# A nanobody on a PilZ domain, change by change

The target is a PilZ domain-containing protein from Geobacteraceae; many PilZ domains bind the bacterial messenger cyclic di-GMP. Everything here, structures and outcomes alike, was computed from predicted interfaces, and nothing has been measured.

Target sequence: MYKEKRNFARLALHAKANIHVDDEMVEAEVENLSMKGVFVTSARKMEIEDKVSVTIYHTLTPQILCDLKAKVVRVTDRGMGLQFEKTLLD

The binder is a nanobody, numbered sequentially along its chain rather than by an antibody scheme.

Starting design: QVQLVESGGGLVQVGGSLRLSCVVSGSDFSGLFIGWYRQAPGKRREMVADILPTGNTFYAGSVKGRFTISRDNAKKTSYLQMNNVKPEDTGVYYCRLTGGPSYWGQGTQVTVSS

A model of the two together, with the target as the first chain:
Amino acid sequence: MYKEKRNFARLALHAKANIHVDDEMVEAEVENLSMKGVFVTSARKMEIEDKVSVTIYHTLTPQILCDLKAKVVRVTDRGMGLQFEKTLLD
Amino acid sequence: QVQLVESGGGLVQVGGSLRLSCVVSGSDFSGLFIGWYRQAPGKRREMVADILPTGNTFYAGSVKGRFTISRDNAKKTSYLQMNNVKPEDTGVYYCRLTGGPSYWGQGTQVTVSS
């Protein structure tokens, strides 16, 4: 039951992300998306604590899903985890 | 197929202005991302500006306040207005279409002279 709600969120994974930081734009594939953050797969990685602008869009019906500020909180060999700064406005 | 053609490059004096254009054909331009990049001699290609389908814009720190990116969806065209140009703005300027498959133009040379 809870697992199926997470599966619904994963069904939106026909999504990509444009990530802007300083003088760079990185295109990445969205792997996991939640209310607090996103994990993207990308060969190009940034550094932990980098602040970025993230635009997530659906590729099949080009539609922006969200356009948020975020911070890099994890870097792996496959990609990176971004934490949305939306909660900082509370 | 998809083609991107830059124009408007040339020689410009320090402190002057120049407007670059990028005309896109063979795609549905309006839902896609348009960016401008440049490559100076001996340097890596770097992002200059990017404009989303929503109209939101992003600029490299070195050009912020001097350059303005815009788009005209009816003409499938992006513009890069370059004001108060500096010697470090010299390079080949490329437009790039993303949001689907990535496409590049062939580039237009900008040379800033004193």
């Amino acid at each position: 039951m809870y697992k199926e709600k997470r599966n619904f969120a994963r069904l939106a994974l026909h999504a990509k992300a444009n990530i802007h930081v300083d003088d760079e734009m990185v295109e990445a594939e969205v792997e996991n998306l939640s209310m607090k953050g996103v994990f993207v797969t990308s060969a190009r990685k940034m550094e932990i604590e980098d602040k970025v602008s993230v635009t997530i869009y659906h590729t099949l019906t080009p539609q922006i899903l969200c356009d948020l500020k975020a911070k890099v909180v994890r870097v792996t060999d496959r990609g990176m985890g971004l934490q949305f700064e939306k909660t900082l406005l509370d | 197929q998809v083609q991107l053609v830059e124009s408007g490059g040339g020689l410009v004096q320090v402190g002057g202005s120049l407007r670059l254009s990028c005309v896109v054909s063979g795609s549905d331009f309006s839902g896609l991302f348009i960016g401008w990049y440049r490559q100076a001699p001996g340097k890596r290609r770097e992002m200059v500006a990017d404009i989303l389908p929503t109209g939101n814009t992003f600029y490299a720190g070195s050009v912020k306040g001097r350059f303005t990116i815009s788009r005209d969806n009816a003409k499938k065209t992006s513009y890069l207005q370059m004001n108060n140009v500096k010697p470090e703005d010299t390079g080949v300027y490329y437009c790039r279409l993303t949001g689907g498959p990535s496409y590049w133009g062939q580039g237009t040379q900008v040379t800033v002279s004193s």

In the starting model, CDR2 did much of the work. Asp50 hydrogen-bonded to target His20, Asn56 hydrogen-bonded to target Asp67, Leu52 sat against Thr55, Thr54 against Ile64, and Phe58 against His20 and Ser53. From CDR1, Phe33 covered Asn18, Thr55 and Tyr57. At the edge, framework residues Met47 and Ala60 touched target Asp23, and the backbone of Gly61 hydrogen-bonded to it. This design was the first baseline.

## 1. Asp50 to Gln, Leu52 to Lys, Thr54 to Ser

The first candidate changed three CDR2 residues. In the baseline, Asp50 held His20 by a hydrogen bond and close packing, Leu52 lay on Thr55, and Thr54 lay on Ile64. The candidate was inferior by the score, so the baseline stayed. The model gave no reliable placement for the new side chains. One plausible factor is that lysine puts a charge where a greasy leucine had been, but the three changes can't be separated.

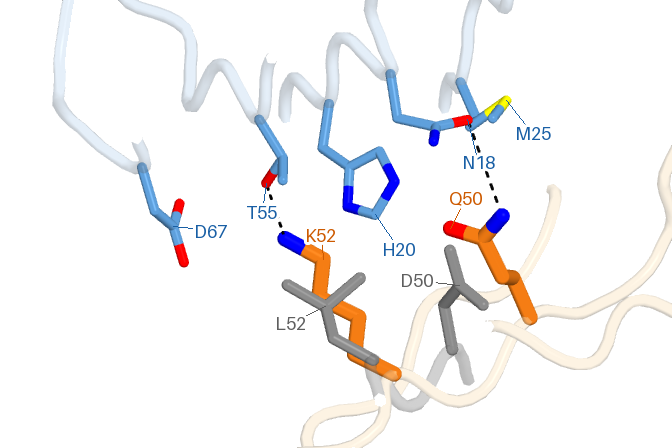
Close-up of Asp50 to Gln and Leu52 to Lys, old side chains gray and new ones orange, with target Asn18, His20, Met25, Thr55 and Asp67 in blue. Only one of the repeated predictions is pictured each time, with dashes for its possible hydrogen bonds; the discussion ignores those that don't recur across predictions.

## 2. Leu52 to His, Phe58 to Val, Gly99 to Leu

Here Leu52 again faced Thr55, Phe58 covered His20 and Ser53, and Gly99 in CDR3 came only lightly near Glu27 and Tyr57. The modelled interaction got much weaker, and the baseline was kept. No trustworthy pose emerged for the new residues. Valine is much smaller than phenylalanine and has no ring, so lost cover over His20 may have contributed.

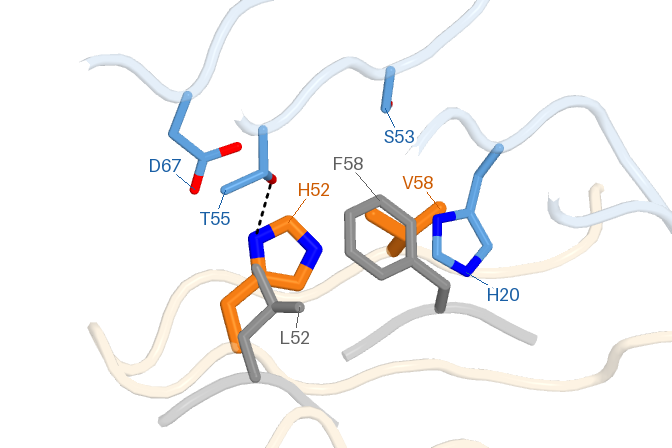
Close-up of Leu52 to His and Phe58 to Val, with target His20, Ser53, Thr55 and Asp67.

## 3. Asn56 to Arg

This candidate made a single change in CDR2, at the residue whose neutral side chain hydrogen-bonded to Asp67. It was a better predicted binder and became the new baseline. Arg56 formed a salt bridge with Asp67, packed on it, and hydrogen-bonded to Ser53. Phe33 and Leu52 also gained contact with Ile64. The likely reason is charge: a positive side chain suits the acidic Asp67 better than a neutral one.

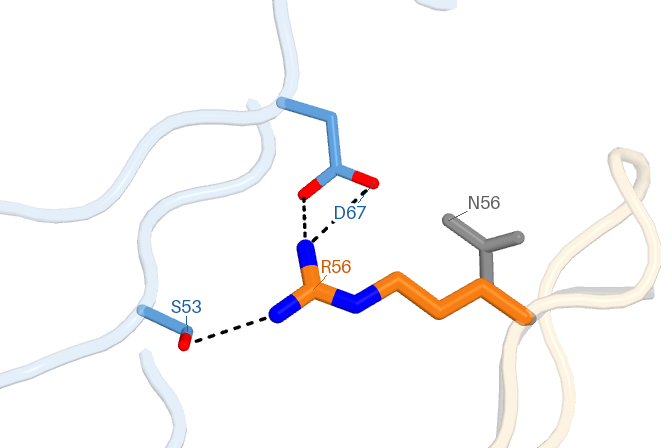
Close-up of Asn56 to Arg, with target Ser53 and Asp67.

## 4. Asp50 to Ile, Leu52 to Val, Gly99 to Val

Asp50 still bonded to His20, Leu52 now packed on both Thr55 and Ile64, and Gly99 skirted Tyr57, His58, Thr59 and Pro62. Together the changes were computed to be strongly unfavorable, and the baseline was unchanged. The new contacts could not be placed with confidence. Isoleucine has no polar group in its side chain to replace aspartate's hydrogen bond, which probably hurt.

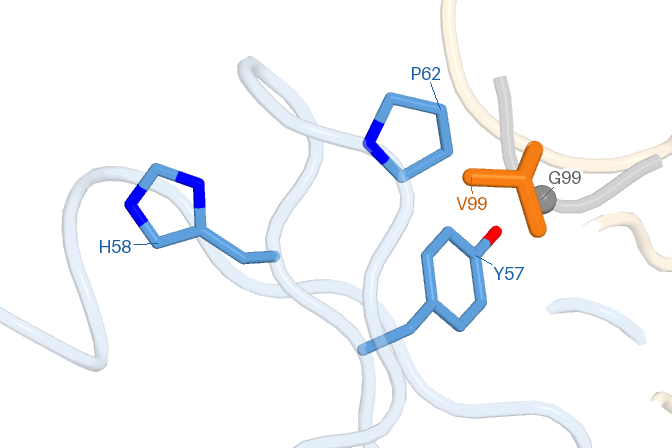
Close-up of Gly99 to Val, with target Tyr57, His58 and Pro62.

## 5. Thr54 to Ser

Only one residue changed. In the baseline, Thr54 made slight contact with Ile64. The candidate was expected to reduce affinity, plainly though not drastically, and was set aside. Ser54 made no lasting contact with the target. Serine lacks threonine's methyl group, so it probably has less to offer a greasy isoleucine.

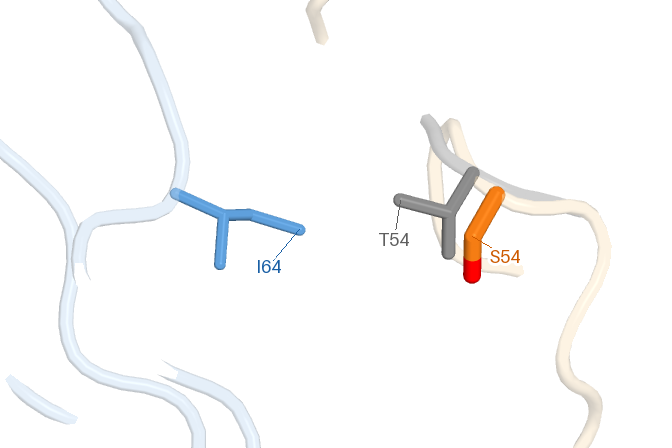
Close-up of Thr54 to Ser, with target Ile64.

## 6. Phe33 to Tyr, Asp50 to Arg, Ser102 to His

Phe33 packed on Asn18, Thr55, Tyr57 and Ile64, Asp50 on His20, while Ser102 in CDR3 only grazed Glu27. By the score this candidate was far inferior, and the baseline remained. Its pose was too uncertain to read new contacts from. Arginine reverses the charge at position 50 and is far bulkier than aspartate, a likely source of trouble, though its share can't be isolated.

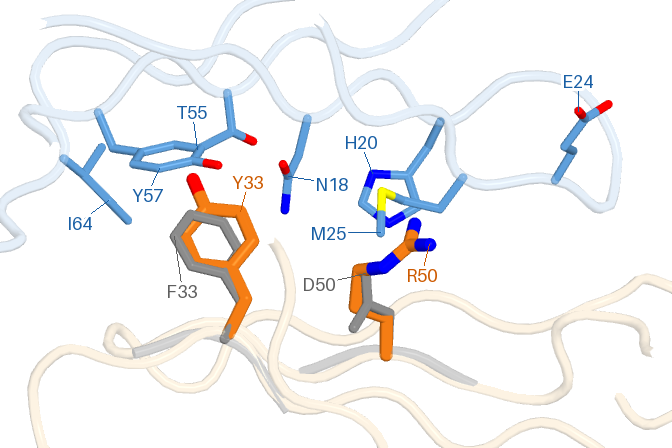
Close-up of Phe33 to Tyr and Asp50 to Arg, the variant laid onto the earlier design's pose, with target Asn18, His20, Glu24, Met25, Thr55, Tyr57 and Ile64.

## 7. Ile34 to Met, Thr98 to Val, Gly100 to Pro

None of these residues was a major contact: Ile34 had no steady one, Thr98 lay lightly near Asn18, Met25 and Glu27, and Gly100 near Tyr57 and Thr59. The result was a much poorer predicted binder, and it was not carried forward. The new side chains had no dependable positions. Valine gives up threonine's hydroxyl beside polar neighbors, which may have mattered; the contacts alone don't settle it.

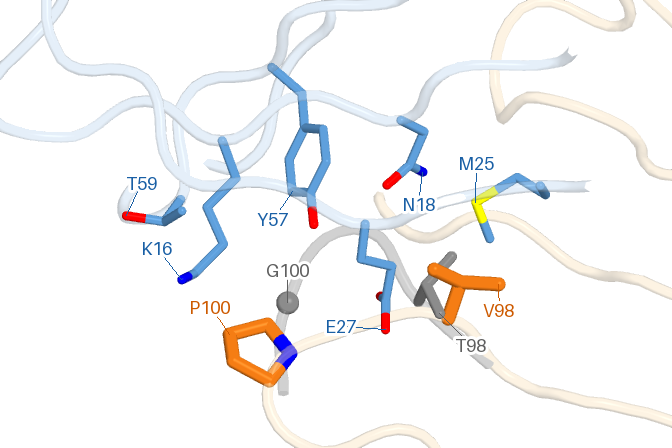
Close-up of Thr98 to Val and Gly100 to Pro, with target Lys16, Asn18, Met25, Glu27, Tyr57 and Thr59.

## 8. Leu52 to Tyr, Pro53 to Ile, Gly99 to Ala

Leu52 covered Thr55 and Ile64, Pro53 also packed on Ile64, and Gly99 was lightly placed near the 57–62 stretch of the target. Affinity was expected to fall sharply, so the baseline held. No new contacts could be assigned with confidence. Tyrosine is considerably larger than leucine and may not have fitted the same space, but any of the three could be responsible.

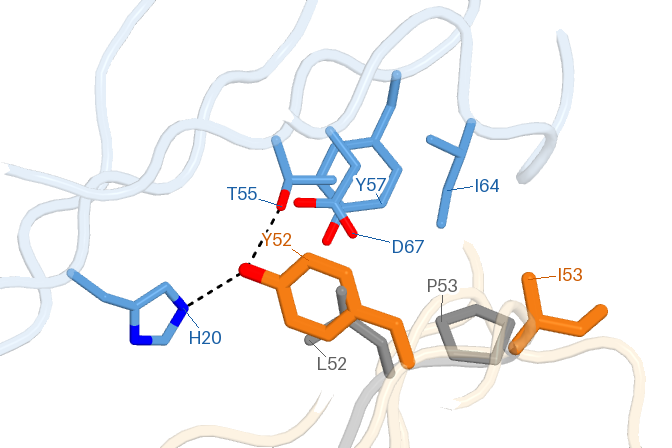
Close-up of Leu52 to Tyr and Pro53 to Ile, with target His20, Thr55, Tyr57, Ile64 and Asp67.

## 9. Asp50 to Lys, Thr54 to Ile, Gly99 to Ala

Asp50 supplied the hydrogen bond to His20, Thr54 brushed Ile64, and Gly99 again lay near Tyr57, His58, Thr59 and Pro62. This combination was computed to be highly unfavorable and was dropped. The model could not settle the altered side chains. As with arginine, lysine replaces a negative charge with a positive one at position 50, a probable but unproven cause.

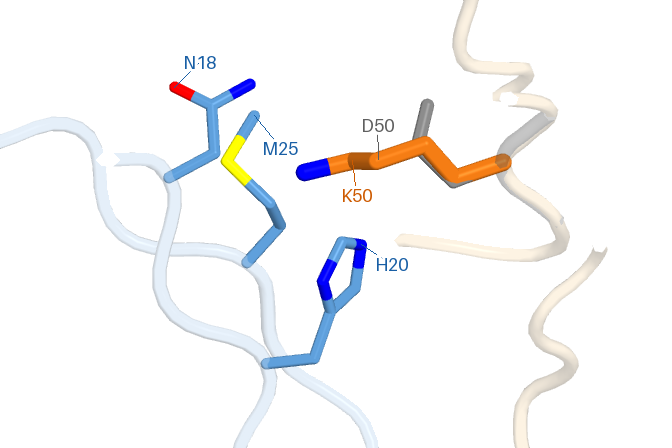
Close-up of Asp50 to Lys, the variant laid onto the earlier design's pose, with target Asn18, His20 and Met25.

## 10. Arg56 to Tyr

This was a lone change to the arginine that bridged to Asp67 and hydrogen-bonded to Ser53. The modelled interaction became far weaker, and Arg56 stayed in the baseline. Tyr56 had no reliable pose. Being neutral, tyrosine cannot form a salt bridge with Asp67, which is the likeliest explanation.

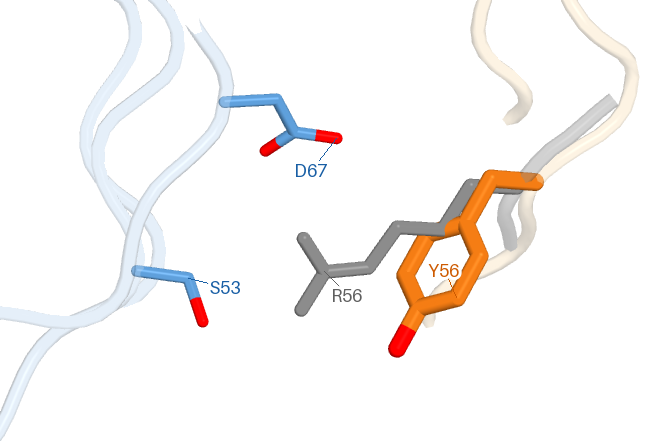
Close-up of Arg56 to Tyr, the variant laid onto the earlier design's pose, with target Ser53 and Asp67.

## 11. Gly31 to Met, Phe33 to Tyr, Gly100 to Ser

Gly31 came close to Pro62, Phe33 packed on Asn18, Thr55, Tyr57 and Ile64, and Gly100 sat lightly by Tyr57 and Thr59. The candidate was a far poorer predicted binder, leaving the baseline in place. Its contacts could not be modelled with confidence. Methionine is a large addition where glycine had no side chain, so crowding is possible, but the trio hides the culprit.

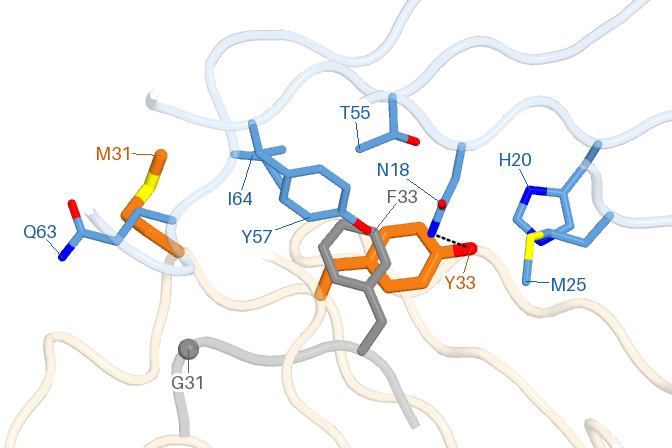
Close-up of Phe33 to Tyr and Gly31 to Met, with target Asn18, His20, Met25, Thr55, Tyr57, Gln63 and Ile64.

## 12. Arg96 to Lys

Arg96 in CDR3 formed a salt bridge with Glu27. Replacing it with lysine left the score about level, and the baseline was retained. Lys96 kept the salt bridge, though Leu52 lost its contact with Ile64. The shared positive charge probably explains why so little changed.

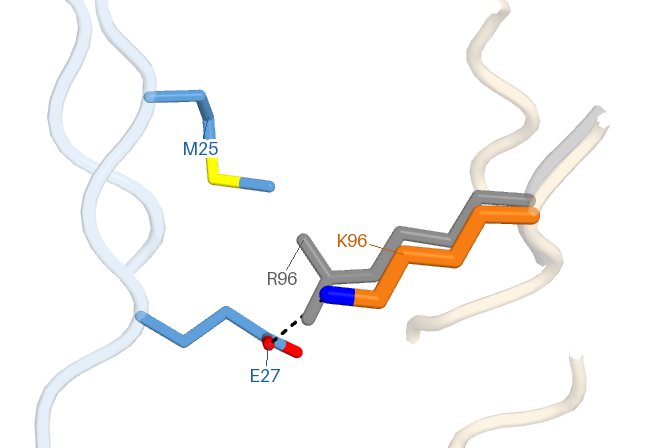
Close-up of Arg96 to Lys, with target Met25 and Glu27.

## 13. Asp28 to Thr, Phe29 to Val, Thr57 to Ala

Two of these residues lie in CDR1 and one in CDR2, and none had a steady contact with the target. The candidate was superior by the score and became the new baseline. Yet Thr28, Val29 and Ala57 made no steady contact either, so the interface doesn't explain the gain or show which change mattered.

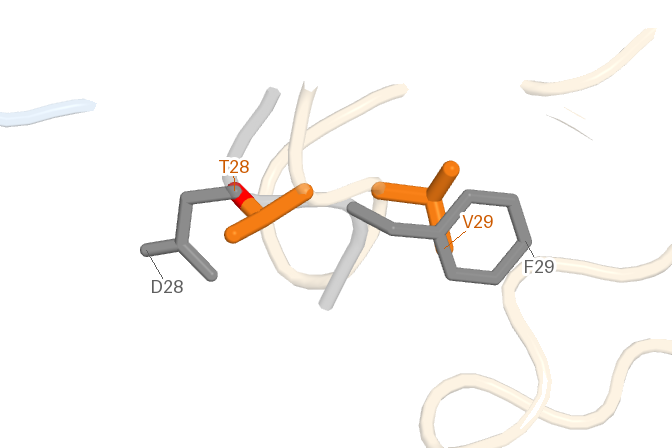
Close-up of Asp28 to Thr and Phe29 to Val, with no target residue near enough to be drawn.

## 14. Pro53 to Ile, Gly100 to Pro, Pro101 to Asp

Pro53 packed on Ile64, while Gly100 and Pro101 in CDR3 had no steady contact. Together the changes were expected to enhance affinity, and all three entered the baseline. Pro100 now packed on Thr59 and Pro62, Ile53 kept only a light touch on Ile64, and Asp101 stayed clear of the target. Elsewhere, Leu32 gained Tyr57 and Phe33 gained His20. Proline's nonpolar surface against Pro62 is a reasonable partial explanation.

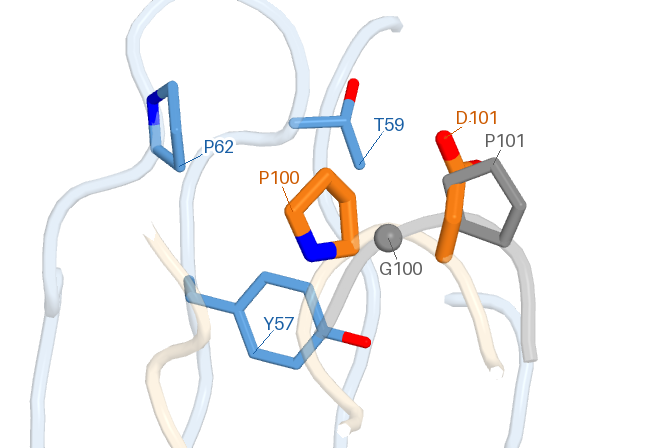
Close-up of Gly100 to Pro and Pro101 to Asp, with target Tyr57, Thr59 and Pro62.

## 15. Ser30 to Asp, Ile34 to Met, Tyr59 to Thr

In the baseline, Ser30 packed on Pro62, Ile34 touched nothing steadily, and Tyr59 passed near Asp22 and Asp23. The score fell heavily, and the baseline stood. Asp30 still packed on Pro62, but Thr59 of the binder lost its neighbors, and Thr98 lost a hydrogen bond to Asn18. These modest differences don't fully account for so large a drop.

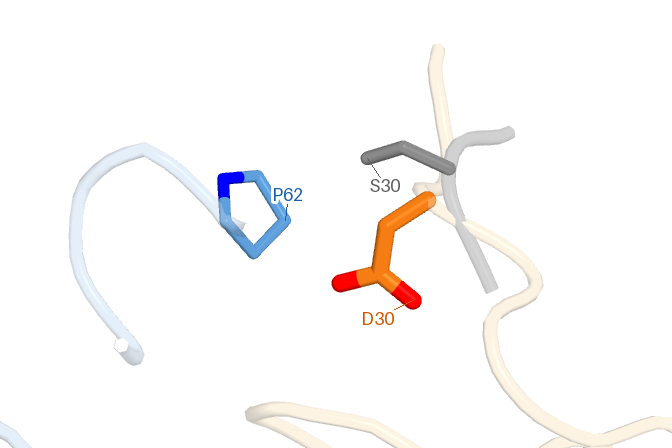
Close-up of Ser30 to Asp, with target Pro62.

## 16. Leu32 to Ile, Phe33 to Tyr, Phe58 to Leu

All three residues were in contact: Leu32 with Tyr57 and Pro62, Phe33 with Asn18, His20 and Thr55, and Phe58 with His20 and Ser53. The candidate was computed to be far less favorable and went no further. The new side chains had no reliable placement. Leucine lacks phenylalanine's aromatic ring, so weaker cover of His20 is one possible reason.

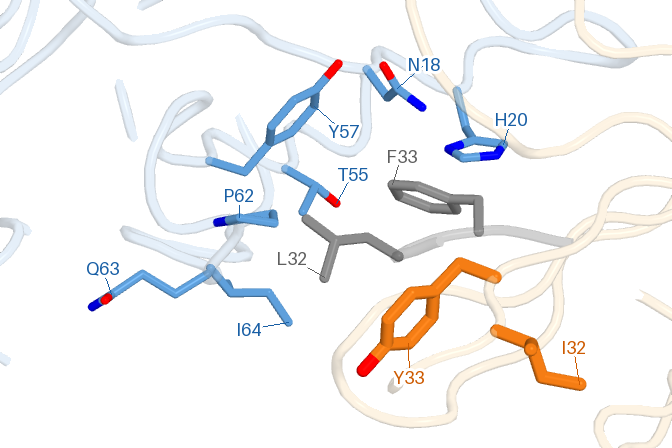
Close-up of Phe33 to Tyr and Leu32 to Ile, the variant laid onto the earlier design's pose, with target Asn18, His20, Thr55, Tyr57, Pro62, Gln63 and Ile64.

## 17. Phe33 to Leu, Gly99 to Asp, Ser102 to Arg

Phe33 covered Asn18, His20 and Thr55, Gly99 skimmed Tyr57, and Ser102 skimmed Glu27. This was a poorer predicted binder, and the baseline was not replaced. Arg102 did gain a salt bridge with Glu27, but Leu33 kept only Asn18, Asp99 merely neared Pro62, and Thr98 lost its hydrogen bond to Asn18. The smaller, non-aromatic Leu33 probably cost more than the new charge pair returned.

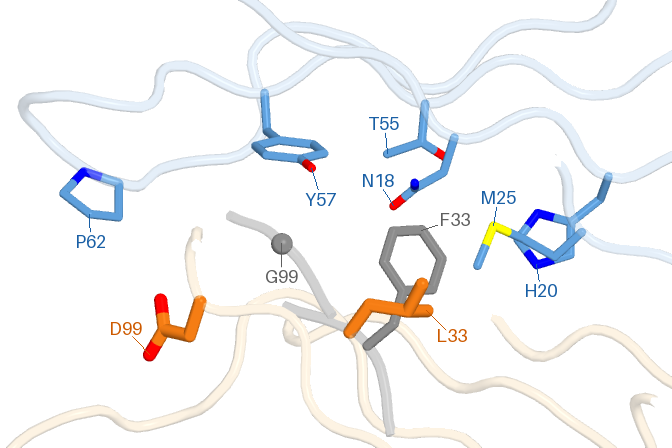
Close-up of Phe33 to Leu and Gly99 to Asp, with target Asn18, His20, Met25, Thr55, Tyr57 and Pro62.

## The final design

The best design overall was the candidate from trial 14. It carries seven changes from the start and is predicted to be a far better binder than the starting design.

Final design: QVQLVESGGGLVQVGGSLRLSCVVSGSTVSGLFIGWYRQAPGKRREMVADILITGRAFYAGSVKGRFTISRDNAKKTSYLQMNNVKPEDTGVYYCRLTGPDSYWGQGTQVTVSS

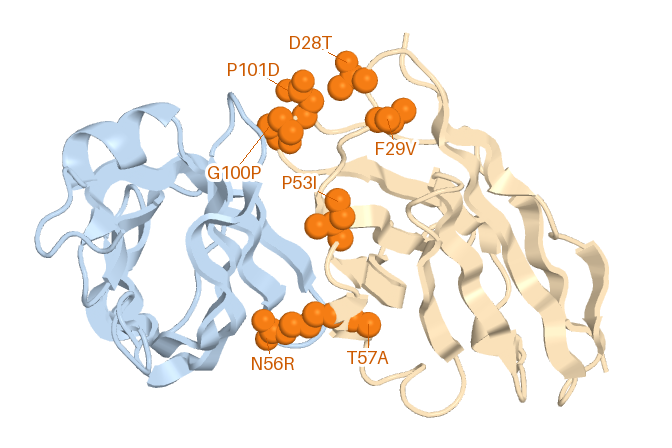
The whole final complex, target pale blue and binder pale orange, with the side chains that differ from the start as orange spheres.

## What this target wants from a binder

The clearest lesson is at position 56, where single changes isolate the effect: the predictions favor arginine, facing target Asp67 and Ser53, over both asparagine and tyrosine. Position 96 also favors a positive charge, opposite Glu27, and lysine serves about as well as arginine.

Position 50 appears to want aspartate beside His20. Glutamine, isoleucine, arginine and lysine all appeared in losing candidates, though always with other changes. Leu52 and Phe58 likewise look best left as nonpolar residues of their original size and shape, against Thr55 and Ile64 and against His20 and Ser53. Phe33 seems to need its plain aromatic ring over Asn18, His20 and Thr55; tyrosine and leucine both came up in losing groups. At position 54, threonine is favored over serine, a result seen on its own.

In CDR3, Pro100 offers useful contact with Thr59 and Pro62, but proline there also appeared in a losing group, so its value may depend on its companions. The same caution applies to Ile53. Substitutions at Gly99 never featured in a winning candidate, so glycine is the safer choice. The gain from Thr28, Val29 and Ala57 is a reminder that residues away from the interface can matter to the prediction for reasons the contacts don't reveal.